# Designing a minibinder for ATP synthase subunit delta

The target is ATP synthase subunit delta from Gammaproteobacteria.

Target sequence: MAELSTLARPYARAFFELQHEAGTLAAGQSAVDAMAAVVSEEQVARLIGHPAVSKEELVALVQGASGDALSDDGLKLLKVLADNKRVALLPAIAEQYGLLKDEAERRIAVDMTAAKPVSDDAQAALVAALSKRLGRDVELSVTIDDALIGGAVLRAGDLVIDGSVAGRVDRITQALTA

Starting binder: SKKEVKELLKAAKKMIRKAILYAKKIGPKYFILALKIHLKALDYEEKEIDDEDLLKEIESAKKQIRKVIAELQ

The two are predicted to dock like this:
């Protein structure tokens, strides 16, 4: 636990939100993992907080040893941690960043276009069924489209489930003329 | 402190023993930087040490670190 995890949480969340907004979650993970690996080495860990070691030297070492994995945003995080004497938090930051990233990637946006309004109970049941089938945390958005005779169309990334009457008629027509 | 010197010596001996591995792992340039910073840390800590056996151990470690740096440059 305990104290390191608590202190790490604000840094992990702030860095995660920056990377999430920028669409760079994977690069952010690579950066914090590389830095965490470096500061976890016994020979580096001994130097963190030592009176003879300047923050500039520590930043240079961690930056250099992290190599190409360290992004510009990762370097800014490193400098902030060094200024606050919290470079030792990097392993906890990387772990918590990974948990935040896993949670965000586990969520899947499902866009539903329906012919009629969908009740709250029906939406909840659909979310539960979709979550179970997909193994993901479903975030459902509903749009009403009068052009659908009935039913609904669901979109989740590249996946499309067409349960509209318009879509079903097209598929039936194809089957009958094949 | 005597405890911190012993921990620095332990880390230094491991770095010396596995120098080729560490130089490949983080690159010789940055491994040399780590070694130089360890020399500074040992210099700092030895000022408070009056144990002659420990001082000899520190000097031996520093000599070995300097040899590794020379071989990597």
């Amino acid at each position: 636990m305990a104290e390191l995890s608590t202190l790490a949480r604000p840094y992990a969340r702030a860095f995660f939100e920056l990377q999430h907004e920028a669409g760079t979650l994977a690069a952010g993970q690579s950066a914090v993992d590389a830095m965490a690996a470096v500061v976890s080495e016994e020979q580096v860990a001994r130097l963190i907080g030592h009176p003879a070691v300047s923050k500039e030297e520590l930043v240079a070492l961690v930056q250099g040893a992290s190599g190409d994995a360290l992004s510009d945003d990762g370097l800014k995080l490193l400098k902030v941690l060094a200024d606050n004497k919290r470079v030792a938090l990097l392993p906890a930051i990387a772990e918590q960043y990974g948990l935040l990233k896993d949670e965000a990637e586990r969520r899947i946006a499902v866009d539903m276009t329906a012919a009629k309004p969908v009740s709250d109970d029906a939406q909840a049941a659909l979310v539960a069924a979709l979550s179970k089938r997909l193994g993901r945390d479903v975030e459902l958005s509903v749009t009403i489209d009068d052009a659908l005779i009935g039913g609904a169309v669901l979109r989740a990334g590249d996946l499309v489930i067409d349960g509209s009457v318009a879509g079903r008629v097209d598929r039936i027509t194809q089957a009958l003329t094949a | 402190s005597k405890k911190e010197v012993k921990e620095l010596l332990k880390a230094a001996k491991k770095m010396i023993r596995k120098a080729i591995l560490y130089a490949k792992k983080i690159g010789p340039k940055y491994f040399i930087l780590a070694l130089k910073i360890h020399l500074k840390a040992l210099d700092y800590e030895e000022k408070e040490i009056d144990d002659e056996d420990l001082l000899k151990e520190i000097e031996s470690a520093k000599k070995q670190i300097r040899k590794v740096i020379a071989e990597l440059q």

All structures and binding effects here are computed, and only experiments could confirm them.

## L33F

Binder L33, in helix 2, rests against target A60 and L61. What happens if it becomes an aromatic ring?

Predicted affinity increases greatly. F33 keeps both contacts and also reaches target E57, probably covering more of that helix. In binder helix 1, A11 settles against target E42 and R46, and K14 switches its salt bridge from E42 to E41. This mutant becomes the baseline.

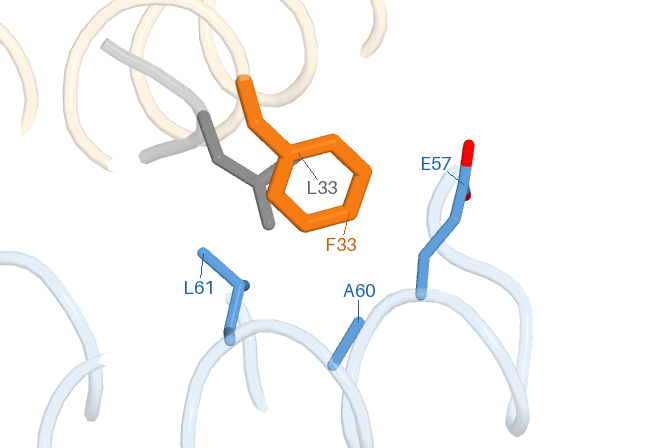
L33F beside target E57, A60 and L61, with the old side chain gray, the new one orange and target residues blue. The close-ups each come from a single predicted structure, whose polar contacts are dashed; the description keeps to bonds found in a majority of the models.

## L8A

Binder L8, in helix 1, only grazes target R46, L47 and H50. Can alanine do the same job?

Predicted binding is much weaker. A8 brushes only R46, and the binder's E7 and K14 lose their salt bridges. Leucine may hold helix 1 in position despite its light contact.

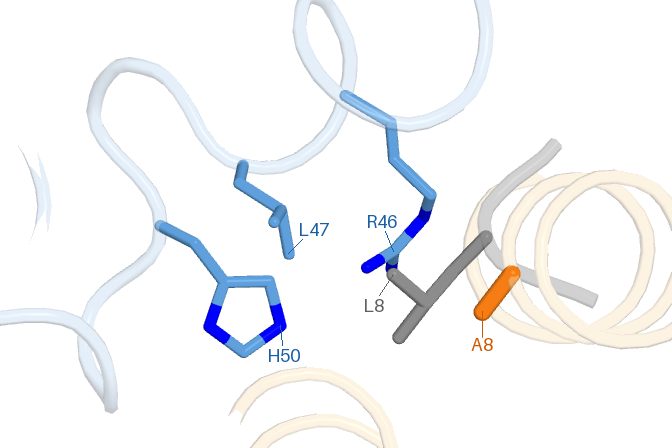
L8A with target R46, L47 and H50.

## Y30S

Binder Y30, in helix 2, lies against target L61, G64 and A65 and hydrogen-bonds to the L61 backbone. What if it keeps a hydroxyl but loses the ring?

The mutant is predicted to bind far more weakly. S30 hydrogen-bonds to the G64 backbone but touches only that residue, suggesting that a hydroxyl cannot replace the ring's coverage.

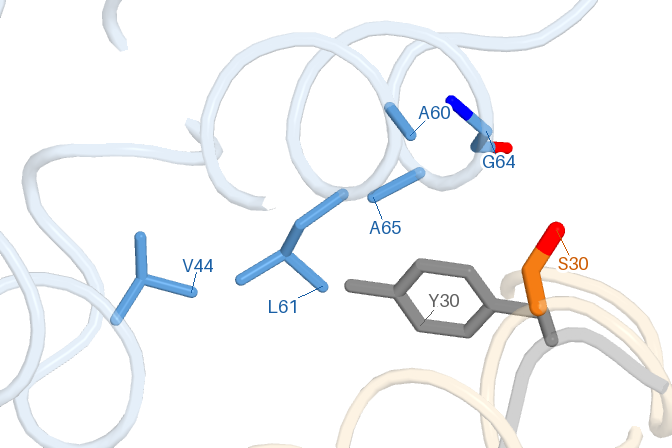
Y30S with target L61, G64 and A65.

## A11S

Binder A11, in helix 1, sits against target E42, Q43 and R46. How does adding a hydroxyl affect it?

Predicted affinity decreases sharply, and no reliable bound structure emerges. The spot may be too tight for a polar group that must shed water.

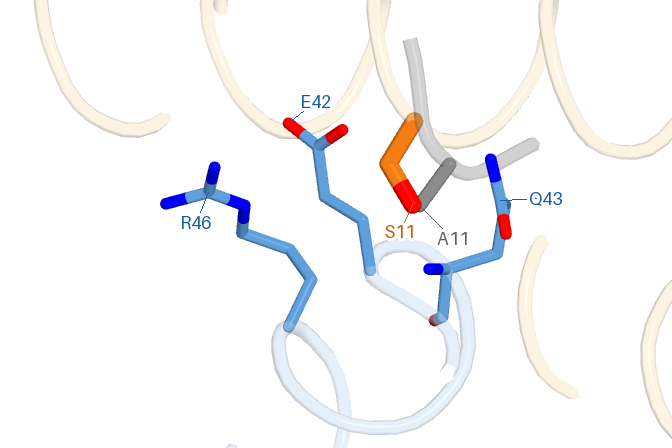
A11S with target E42, Q43 and R46.

## F33W

Binder F33 covers target E57, A60 and L61. What does a larger ring system do here?

It is predicted to diminish binding severely, leaving the binder's placement uncertain. Tryptophan may exceed the space that phenylalanine fills.

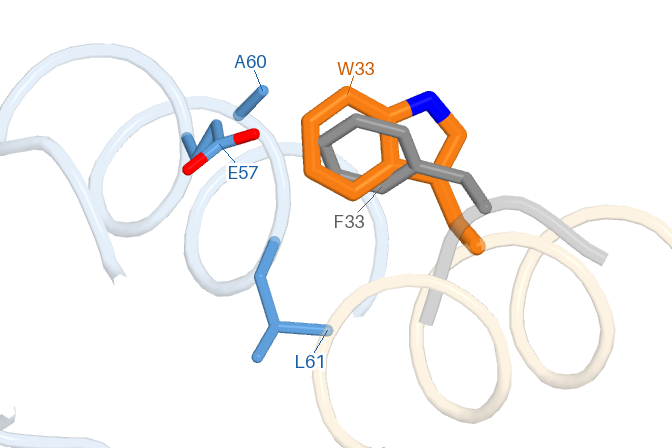
F33W with target E57, A60 and L61.

## Y30W

Binder Y30 offers target L61, G64 and A65 a flat ring with a polar tip. Can tryptophan stand in?

Predicted binding is greatly reduced, with no trustworthy complex to inspect. Its wider ring and differently placed hydrogen-bond donor may fit this patch poorly.

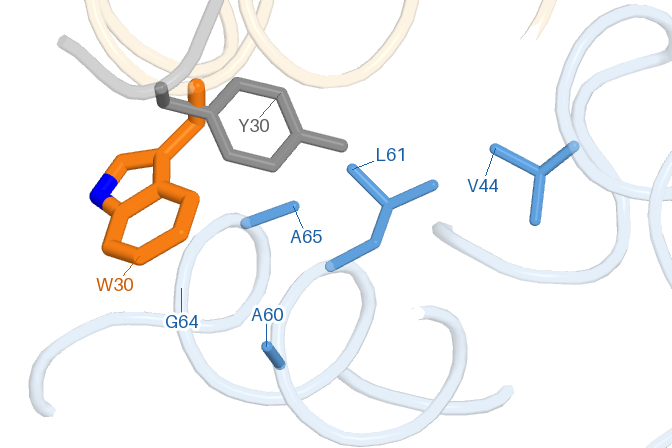
Y30W with target L61, G64 and A65.

## M15H

Binder M15, in helix 1, leans on target Q43. How does a polar ring fare there?

Predicted affinity decreases. H15 keeps the contact and adds a hydrogen bond to the Q43 backbone, but binder Y30 loses its bond to target L61. Flexible methionine may accommodate the rest of the interface more easily.

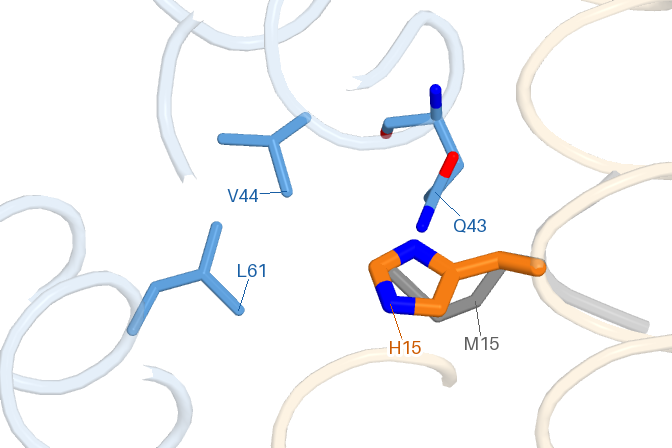
M15H with target Q43, V44 and L61.

## Y30I

Binder Y30 both touches and hydrogen-bonds to target L61, beside G64 and A65. What about a purely nonpolar, branched side chain?

Predicted binding is weaker, though the drop is smaller than with serine or tryptophan. I30 retains G64 and A65 but loses L61. Together, these substitutions suggest that tyrosine's shape and hydroxyl suit the site as a pair.

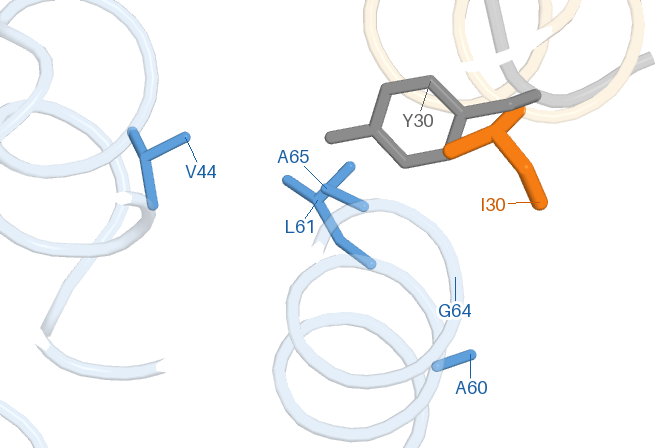
Y30I with target L61, G64 and A65.

## H38V

Binder H38, in helix 2, touches target L47 and hydrogen-bonds to the Q43 backbone. What follows from a small hydrophobic replacement?

Predicted affinity falls steeply, and the model cannot place the binder with confidence. Valine's side chain is shorter and cannot hydrogen-bond, and either could matter.

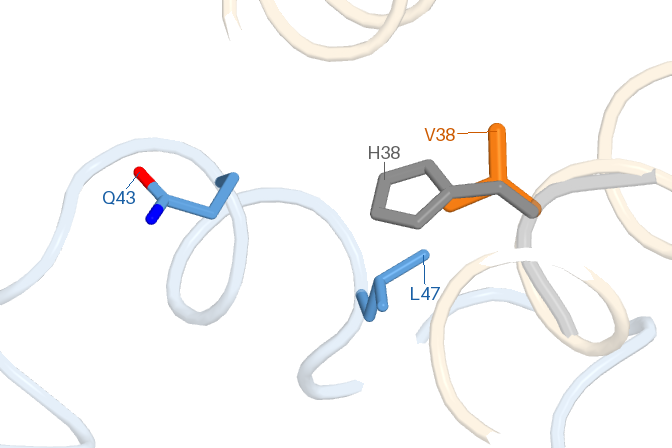
H38V with target Q43 and L47.

## H38L

Leucine is closer in size to binder H38. Can it take over the site at target Q43 and L47?

This mutant, too, is predicted to bind far more weakly, with no dependable structure. Since the extra length does not help, histidine's hydrogen bond or flat shape is probably what counts.

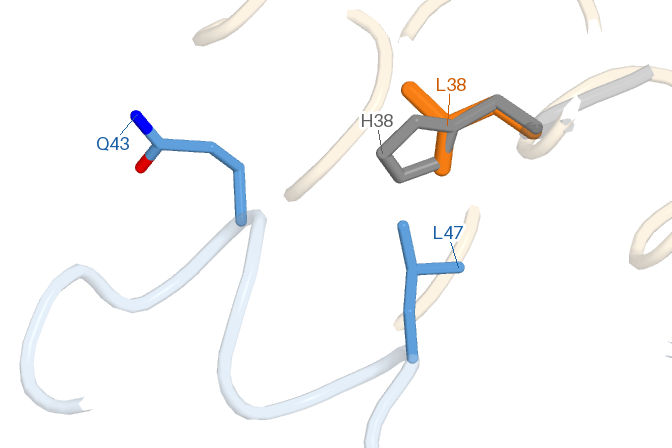
H38L with target Q43 and L47.

## F33M

Binder F33 spans target E57, A60 and L61 with a rigid ring. How does a flexible chain compare?

Predicted binding is much reduced. M33 touches only A60 and L61, as leucine did, and binder K14 loses its salt bridge to target E41. Phenylalanine appears to offer reach without tryptophan's bulk.

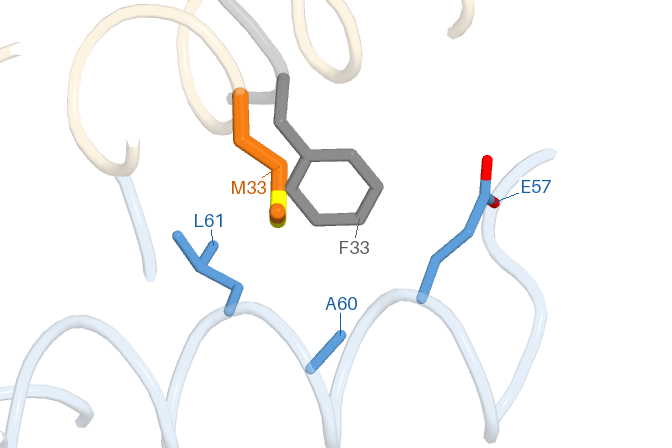
F33M with target E57, A60 and L61.

## A34H

Binder A34, in helix 2, makes only faint contact with target L61. What happens when histidine extends it?

The substitution is predicted to diminish binding. H34 meets target Q43, V44 and L61 and hydrogen-bonds to the Q43 backbone. However, binder Y30 loses its hydrogen bond and A11 leaves target R46, so the added bulk may displace neighbors.

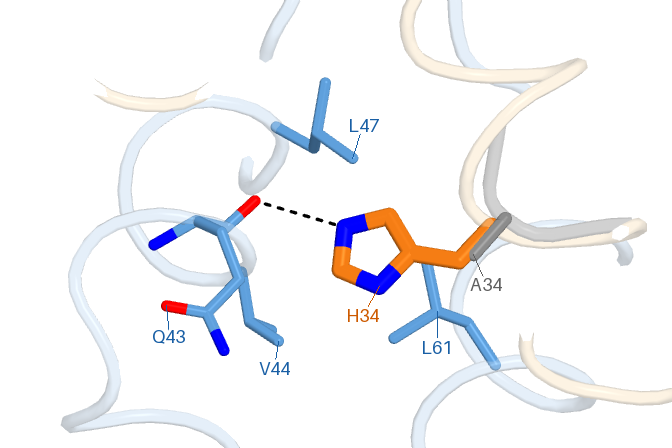
A34H with target Q43, V44 and L61.

## K10R

Binder K10, in helix 1, lies against target E42. Does it matter which side chain supplies the positive charge?

Predicted affinity increases. R10 keeps the contact and adds a salt bridge to E42, probably because its longer, broader tip pairs more readily with the carboxylate. The baseline is now L33F+K10R.

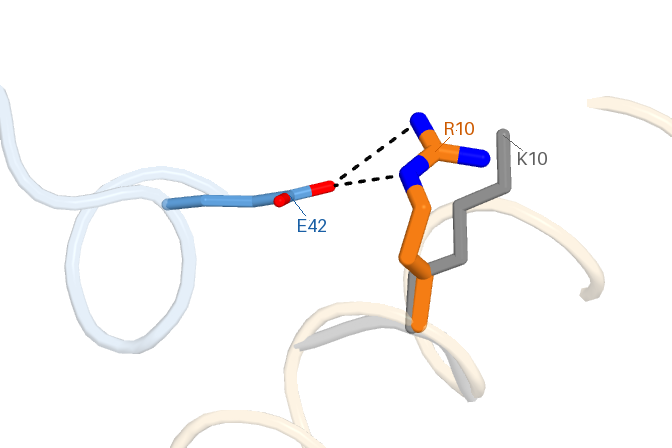
K10R with target E42.

## K14I

Binder K14, in helix 1, forms a salt bridge with target E41 and touches Q43. What if it becomes hydrophobic?

Predicted binding is far weaker. The binder adopts a different position, where I14 has no consistent partner on the target. Lysine's charge and reach likely help set the orientation.

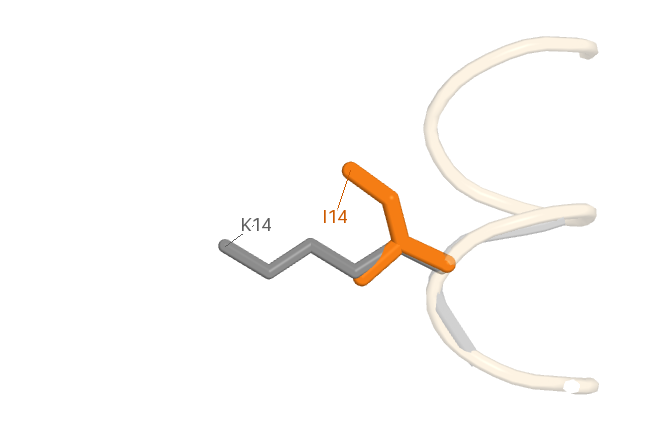
K14I, with the old binder overlaid on the new pose and no target residue near enough to draw.

## K18L

Binder K18, in helix 1, just skims target E41 and Q43. How does leucine do at this edge?

The mutant is predicted to bind more weakly. Yet L18 rests against Q43, and binder K14 gains a hydrogen bond to it. The contacts do not explain the decline, though losing a positive charge near E41 might.

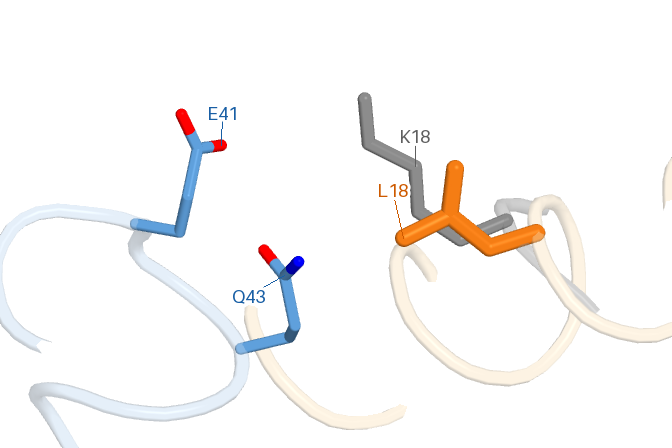
K18L with target E41 and Q43.

## E45D

Binder E45, in helix 2, hydrogen-bonds to target H50. What does the same charge do on a shorter chain?

Predicted affinity decreases greatly. D45 keeps the bond and sits against H50, but binder K14 loses target E41 and Q43, and Y30 loses its hydrogen bond. Reaching H50 with a shorter chain may shift the whole binder.

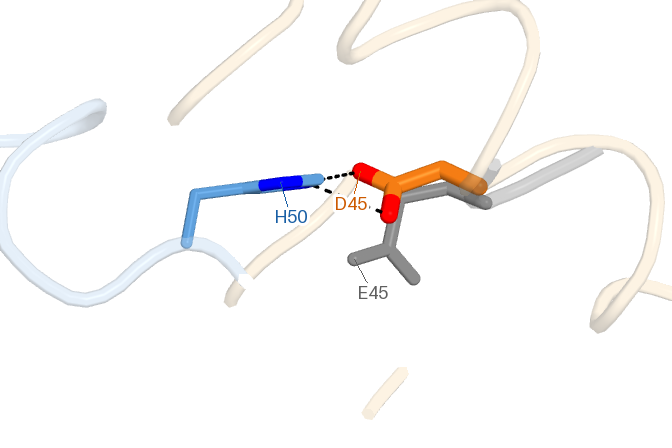
E45D with target H50.

## A34M

Binder A34 sits at the fringe of target L61. How does a long, flexible, nonpolar side chain behave here?

Predicted binding is much weaker. M34 contacts target Q43 and L61, while binder R10, A11 and K14 lose contacts with target E42, R46 and E41, respectively. As with histidine, enlarging this position seems to unseat other residues.

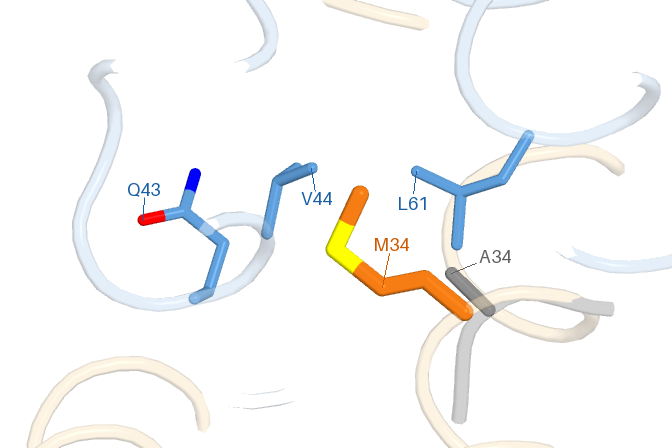
A34M with target Q43, V44 and L61.

## What the predictions favor

The best design is L33F+K10R. It is predicted to bind far more tightly than the starting binder, and its interface is modelled with confidence.

Final binder: SKKEVKELLRAAKKMIRKAILYAKKIGPKYFIFALKIHLKALDYEEKEIDDEDLLKEIESAKKQIRKVIAELQ

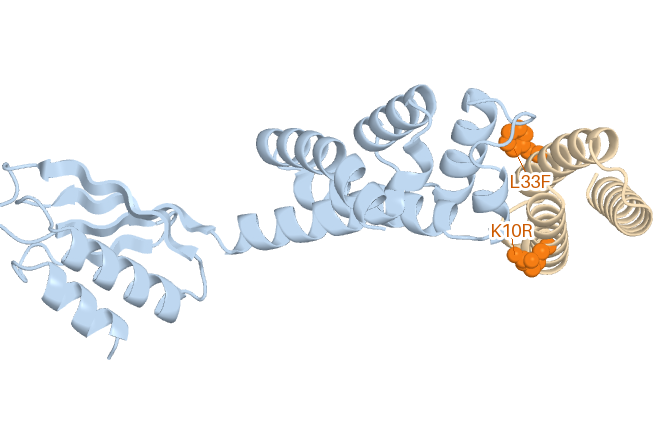
The final complex, with the target pale blue, the binder pale orange and the side chains that differ from the start as orange spheres.

On binder helix 1, the predictions favor long, positive side chains facing the target's acidic pair: R10 for E42 and K14 for E41. Between them they favor small, nonpolar A11, with L8, M15 and K18 retained nearby.

On helix 2, they favor well-fitted rings: Y30 over target L61, G64 and A65, F33 over E57, A60 and L61, and H38 at Q43 and L47. Position 34 does best as alanine, and position 45 needs glutamate's length at target H50.

Other binder residues contribute contacts but remain untested. I37 lies against target L47, V53, E57 and L61, A41 against H50, and Y44 against H50, P51 and A52. E7 and K40 form salt bridges with target R46 and E57.

The predictions argue against tryptophan at binder positions 30 and 33, aliphatic replacements for the three rings or for K14 and K18, a hydroxyl at 11, bulk at 34, and shortening 8 or 45. A new local contact often comes with losses elsewhere, so judge each substitution across both helices.